Interviewer: The target is an antitoxin SocA-like Panacea domain-containing protein from Ponticaulis sp.

Target sequence: MRVKVPHKPIHVANAFLWKANQDGVCDIDKLKIQKLIYCLHGWTLATSGEPVVGELYQAWPYGPVLDSIYYATKRFPHNHITHFFDEFDPVDESRKAFMVGADDKGFWEVFDRVWDRYKCFSGLQLSALTHADGTPWSITRAKNETYIPNELIRDHFVSLAGGVVGA

Starting nanobody, numbered sequentially along the chain: QVQLVESGGGLVQSGDSLRLSCTASGRTSSIFYMGWYRQAPGKRRELVADIIGYRKIKYADSVKGRFTISRDNTKDTVYLQMNSLKPEDTAVYYCNADEDDFDTDYWGKGTQVTVSS

The predicted pose of the binder on its target:
Amino acid sequence: MRVKVPHKPIHVANAFLWKANQDGVCDIDKLKIQKLIYCLHGWTLATSGEPVVGELYQAWPYGPVLDSIYYATKRFPHNHITHFFDEFDPVDESRKAFMVGADDKGFWEVFDRVWDRYKCFSGLQLSALTHADGTPWSITRAKNETYIPNELIRDHFVSLAGGVVGA
Amino acid sequence: QVQLVESGGGLVQSGDSLRLSCTASGRTSSIFYMGWYRQAPGKRRELVADIIGYRKIKYADSVKGRFTISRDNTKDTVYLQMNSLKPEDTAVYYCNADEDDFDTDYWGKGTQVTVSS
């Protein structure tokens, strides 16, 4: 399995929104999108050793957060995400939504497993999983540090591969 | 509930300074995020500056070096010192606060800042 260079967080978010639309899952809110990307990031680190996104997670009070996704979700007046995240395309000077290309087989193999494992959890349930004692988030919070090291995330998800349900 | 009240807007000339303040009242103990956004007519609301907790500060590129955000030690009030104001800073400025849960994104009613040349 080949993992390409880290993706932009909004491209990964759009992949989840696209998949949710295909599967009729209508509960993707601001919290759930953050946690789904986090789980994908952790399992990608555990399976390939490489991060799926280039941005470091931060240990906010309500869990691991990518601040780029936090700001991108500010445009939605309520908790639910109603549109794909767009960005400026300098080629034709328009705003377009992009996601991870279908040819990135390594990404989609991990993505599909993550989606199937976590799609039925609410954002609140996923947040509770990331707040448990011994998680990368809880360790980082206990040290009063802002950024969650990717190595800590990887080691945690490697330990989950040993047969314990969690995130 | 949390209520956000902005003050300090007005009409000024290019090069002038203004100081905006935003005070949160009500059940404010869980507020982790406070920030300033602005919206000019026909444009999307954009981040100006924010503070997460006491120490992570972010500025929009267009205001770096001219604007300074600060938050008092009680976490209830955030300030935006706006120096060297330009006509392109003309907008309605909104205070925003977020709690450490996932269903509370509070916005003030906004305060008009108008910078004439």

Designer: Every structure and binding effect here is inferred by computation, not observed.

Interviewer: The binder's D100, in CDR3, rests against the target's P61 and Y62. Is D100->T likely to strengthen binding?

Designer: No, it is probably neutral. Threonine only grazes Y62, so the aspartate's contacts seem to add little overall. We keep the starting design.

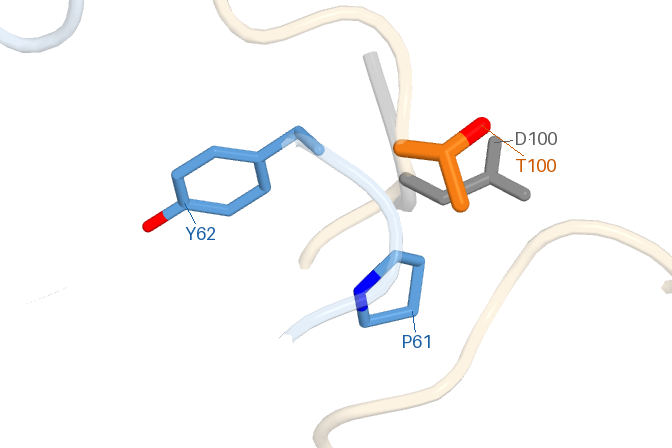
D100->T beside target P61 and Y62, with the old side chain gray, the new one orange and target residues blue. In every panel, a dashed line is a polar contact in that particular model; the text follows the consensus of the predictions, so the two can differ.

Interviewer: In CDR2, I52 lies against the target's W60. Tell me whether I52->K gains or loses affinity.

Designer: It gains predicted affinity and becomes the best design so far. Lysine keeps the W60 contact, forms a salt bridge with target D67, and both touches and hydrogen-bonds to target Y71. Its carbon chain probably substitutes for isoleucine while its charged tip reaches polar partners.

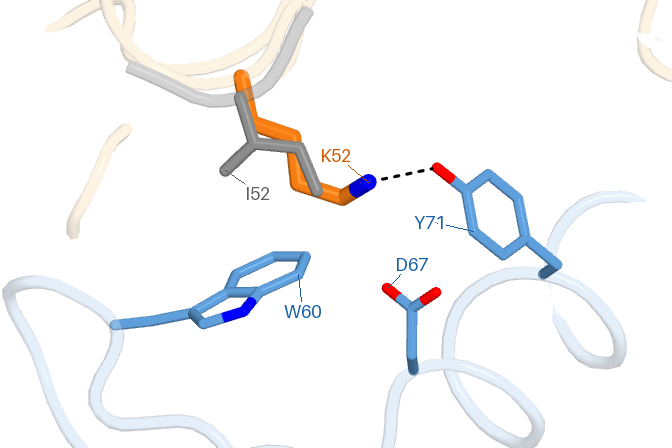
I52->K with target W60, D67 and Y71.

Interviewer: Would K52->R, replacing that lysine at target W60, D67 and Y71, help or hurt?

Designer: Neither, in the prediction, so lysine stays. Arginine holds W60 and the D67 salt bridge, though it loses Y71, and binder F102 leaves target L31. A long, positive side chain seems to be what counts.

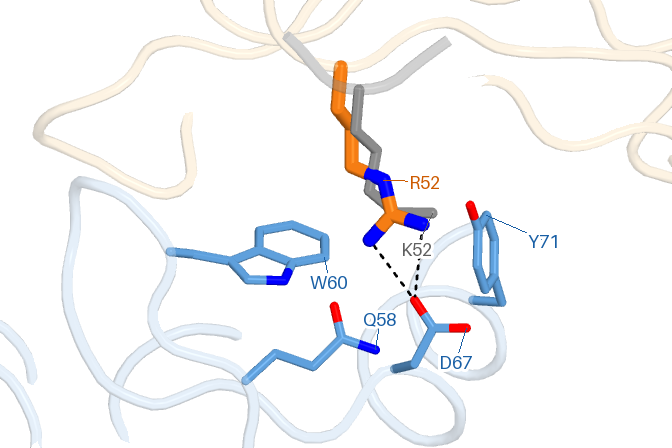
K52->R with target Q58, W60, D67 and Y71.

Interviewer: D100 now touches target P61 and Y62, with a backbone-to-backbone hydrogen bond to Y62. Is D100->M likely to strengthen binding?

Designer: No, probably neutral, and we keep aspartate. Methionine settles against target W60 and Y70, and binder F102 gains a backbone hydrogen bond to target N79. But binder F32 and F102 both lose W60, so the gains and losses may cancel.

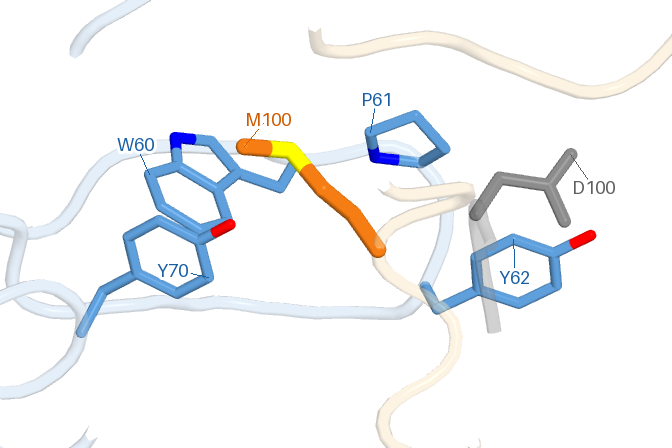
D100->M with target W60, P61, Y62 and Y70.

Interviewer: D50, in CDR2, sits against target Y71 and hydrogen-bonds to it. Does D50->V gain or lose affinity?

Designer: It loses a great deal of predicted affinity. No reliable binding arrangement emerges, so I can't describe new contacts. Valine cannot form that hydrogen bond, which may be part of the reason.

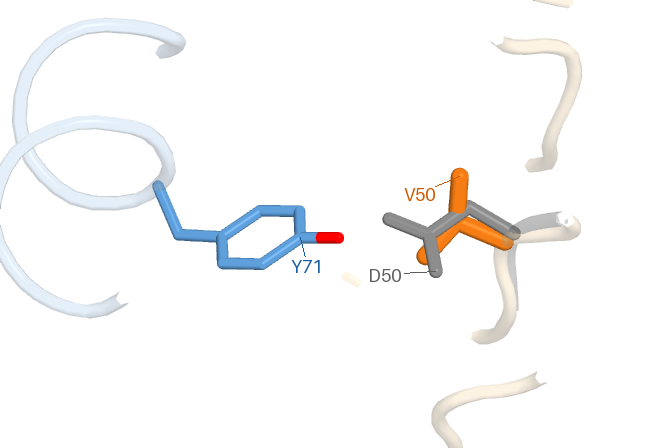
D50->V with target Y71.

Interviewer: Would D50->Y, putting an aromatic ring where aspartate meets target Y71, help or hurt?

Designer: It is predicted to hurt badly, again leaving the complex's arrangement uncertain. Tyrosine can hydrogen-bond, but may be too long and bulky to do so as aspartate does. D50 stays.

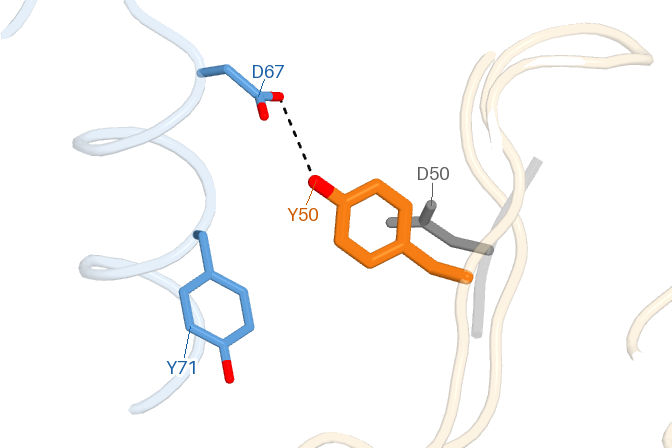
D50->Y with target D67 and Y71.

Interviewer: Back to D100, next to target P61 and Y62. Is D100->G likely to strengthen binding?

Designer: Yes, likely, and it joins K52 in the best design so far. The contacts don't explain it: glycine only brushes target W60 and Y62, and binder D103 loses a backbone hydrogen bond to target N79. Threonine and methionine also remove the charge without benefit, so I suspect glycine's backbone freedom helps CDR3 settle.

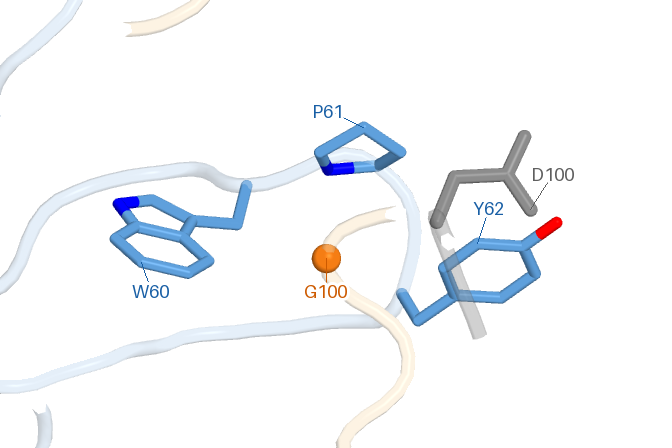
D100->G with target W60, P61 and Y62.

Interviewer: In CDR1, Y33 leans on the target's Y70. Tell me whether Y33->W gains or loses affinity.

Designer: It loses affinity in the model, so we keep tyrosine. Tryptophan contacts target W60 instead of Y70, while binder K56 gains a hydrogen bond to target Q58. The larger ring may fit poorly among these aromatics, at the cost of Y70.

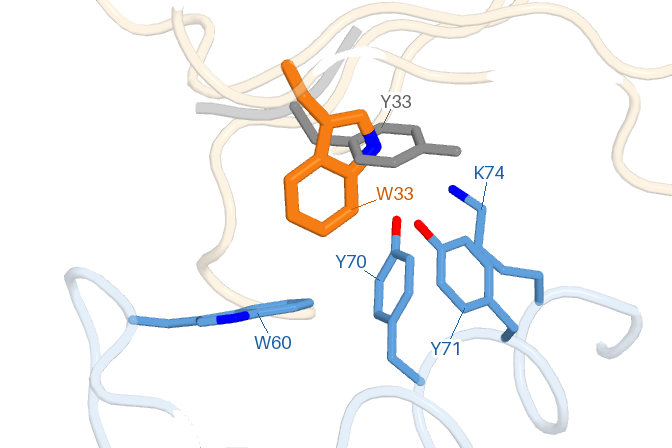
Y33->W with target W60, Y70, Y71 and K74.

Interviewer: Would D50->G, removing the side chain that hydrogen-bonds to target Y71, help or hurt?

Designer: The prediction is that it hurts. Glycine hardly reaches Y71, and new contacts from binder Y33 to Y71 and binder K56 to target T146 don't compensate. Since glycine adds no bulk, aspartate's own interaction probably matters, and we keep it.

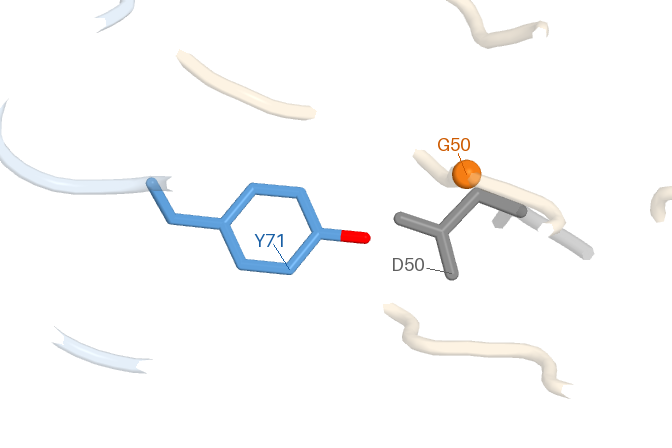
D50->G with target Y71.

Interviewer: R55, in CDR2, hydrogen-bonds to the backbone of target N144. Is R55->N likely to strengthen binding?

Designer: No, probably neutral. The shorter asparagine makes no lasting contact with the target, which suggests that this bond to a loop contributes little. Arginine stays.

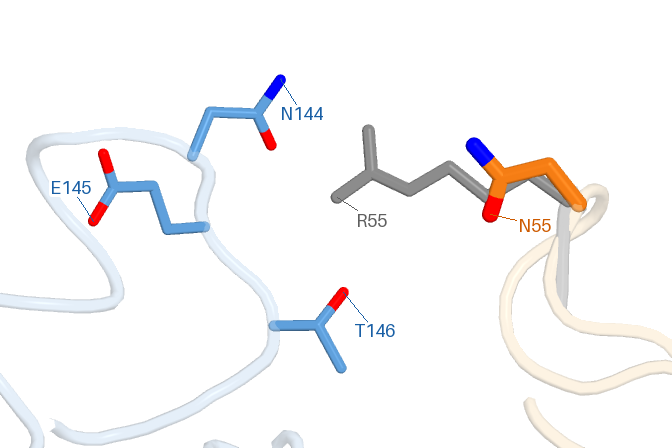
R55->N with target N144, E145 and T146.

Interviewer: Y33 still rests on target Y70. Does Y33->I gain or lose affinity?

Designer: It gains predicted affinity, and the best design so far now carries I33, K52 and G100. Isoleucine touches both target W60 and Y70, and binder R44 gains contact with target R75. A compact hydrophobic side chain seems to fit between the two rings, whereas tyrosine and tryptophan each engage only one.

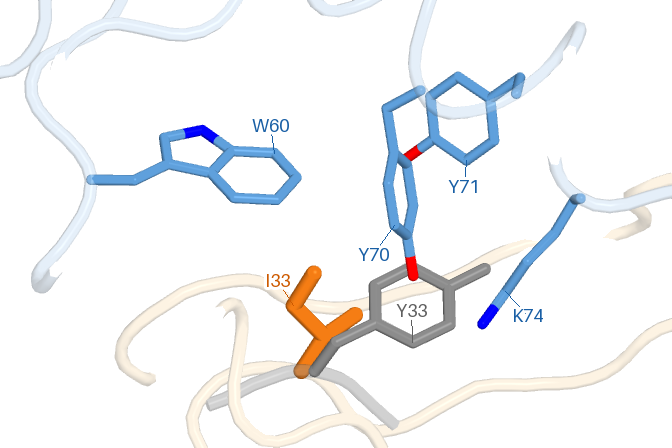
Y33->I with target W60, Y70, Y71 and K74.

Interviewer: N96, in CDR3, hydrogen-bonds to the target's K74. Would N96->D help or hurt?

Designer: Neither, by the prediction, and asparagine stays. Aspartate turns the hydrogen bond into a salt bridge. K74 already pairs with binder D98 and D105, so another negative charge may add little.

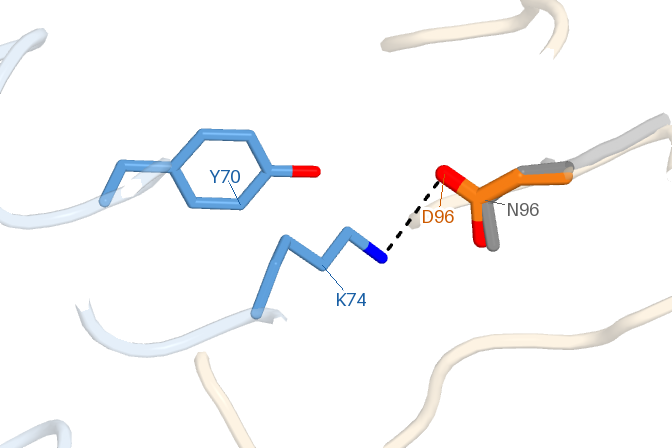
N96->D with target Y70 and K74.

Interviewer: Nearby, D98 forms its salt bridge with target K74, and touches and hydrogen-bonds to target Y70. Is D98->T likely to strengthen binding?

Designer: No, it probably weakens it greatly, so we keep D98. Threonine still touches Y70 and hydrogen-bonds to both residues, but the salt bridge is gone, which points to the charge as important. Changes elsewhere may contribute: binder D103 approaches the like-charged target D29, binder R44 loses its packing with target R75, and binder F102 loses its backbone bond to target N79.

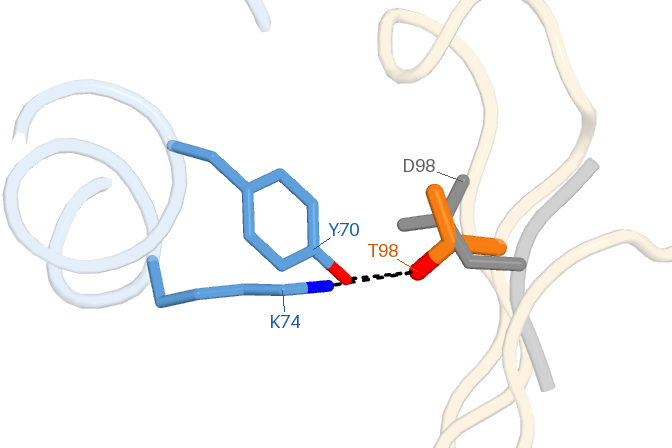
D98->T with target Y70 and K74.

Interviewer: R55 now hydrogen-bonds to target N144, including its backbone. Tell me whether R55->G gains or loses affinity.

Designer: Neither; predicted affinity is about the same, and arginine stays. Glycine makes no consistent target contact. Binder Y54 picks up a hydrogen bond to target Q58 and contact with T146, while binder F102 loses target W60. As with asparagine, the bonds to N144 look dispensable.

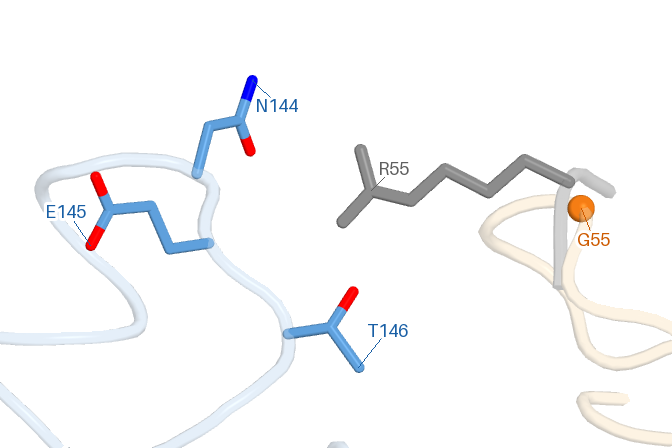
R55->G with target N144, E145 and T146.

Interviewer: Would N96->Y, replacing the asparagine that hydrogen-bonds to target K74, help or hurt?

Designer: It is expected to hurt, so N96 stays. Tyrosine only skims target Y70 and K74, and binder R44 loses its packing with target R75. Asparagine and aspartate both bond to K74, so this position seems to want a small polar group.

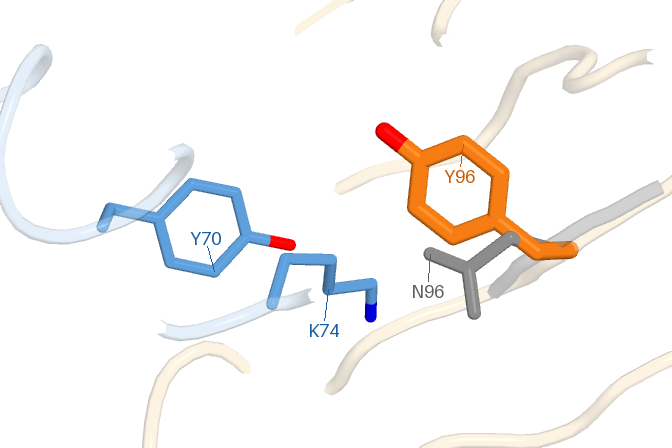
N96->Y with target Y70 and K74.

Interviewer: D50 still hydrogen-bonds to target Y71. With I33 and G100 now in place, is D50->Y likely to strengthen binding?

Designer: No, it probably weakens it, though less severely than before, and we keep aspartate. Tyrosine hydrogen-bonds to target D67, and binder Y37 gains contact with Y71. However, binder K52 loses its hydrogen bond to Y71, binder K58 loses contact with that ring, and binder F102 leaves target W60. The bulky substitute seems to disrupt the network around Y71.

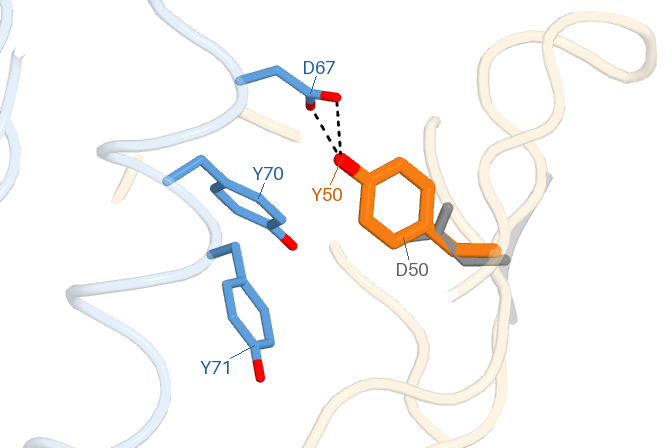
D50->Y with target D67, Y70 and Y71.

Interviewer: K52 lies along target W60, pairs with D67 and hydrogen-bonds to Y71. Does K52->T gain or lose affinity?

Designer: It loses predicted affinity, so lysine stays. Threonine has no stable target contact, and binder K56 loses its hydrogen bond to target Y147. Like isoleucine, threonine is uncharged and probably too short to reach D67, which lysine and arginine both do.

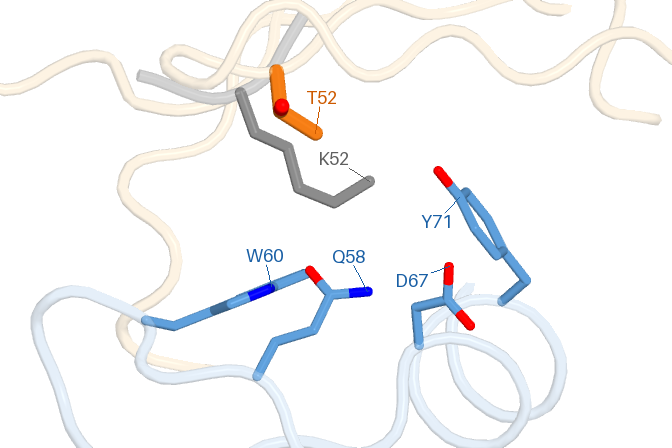
K52->T with target Q58, W60, D67 and Y71.

Interviewer: Which design is best overall?

Designer: The one carrying Y33->I/I52->K/D100->G. It is predicted to bind far better than the start, with a confidently modelled interface.

Its sequence is: QVQLVESGGGLVQSGDSLRLSCTASGRTSSIFIMGWYRQAPGKRRELVADIKGYRKIKYADSVKGRFTISRDNTKDTVYLQMNSLKPEDTAVYYCNADEGDFDTDYWGKGTQVTVSS

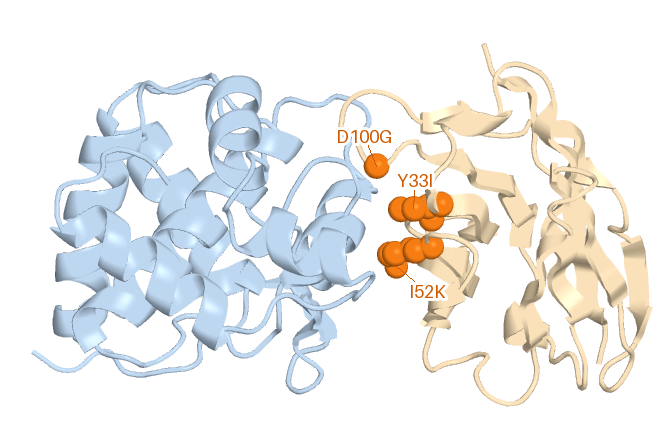
The whole final complex, with the target pale blue, the binder pale orange and the side chains that differ from the start as orange spheres.

Interviewer: What does this target want from a binder?

Designer: The predictions favor a binder that covers the target's aromatic W60, Y70 and Y71 while pairing with its charged D67 and K74. On the binder, that means a compact hydrophobic residue at 33, aspartate at 50 for target Y71, and lysine or arginine at 52 for target D67. Target K74 is best served by a negative charge at binder position 98 and a small polar partner at 96.

Glycine is favored at binder position 100, perhaps for flexibility, while 55 tolerates both replacements tried. Binder F102 also nestles among target K30, L31, Q34, W60, V65 and Y70, though no edit tests its importance.

The predictions argue against large rings at binder positions 33, 50 and 96, against short uncharged residues at 52, and most strongly against giving up D50 or D98.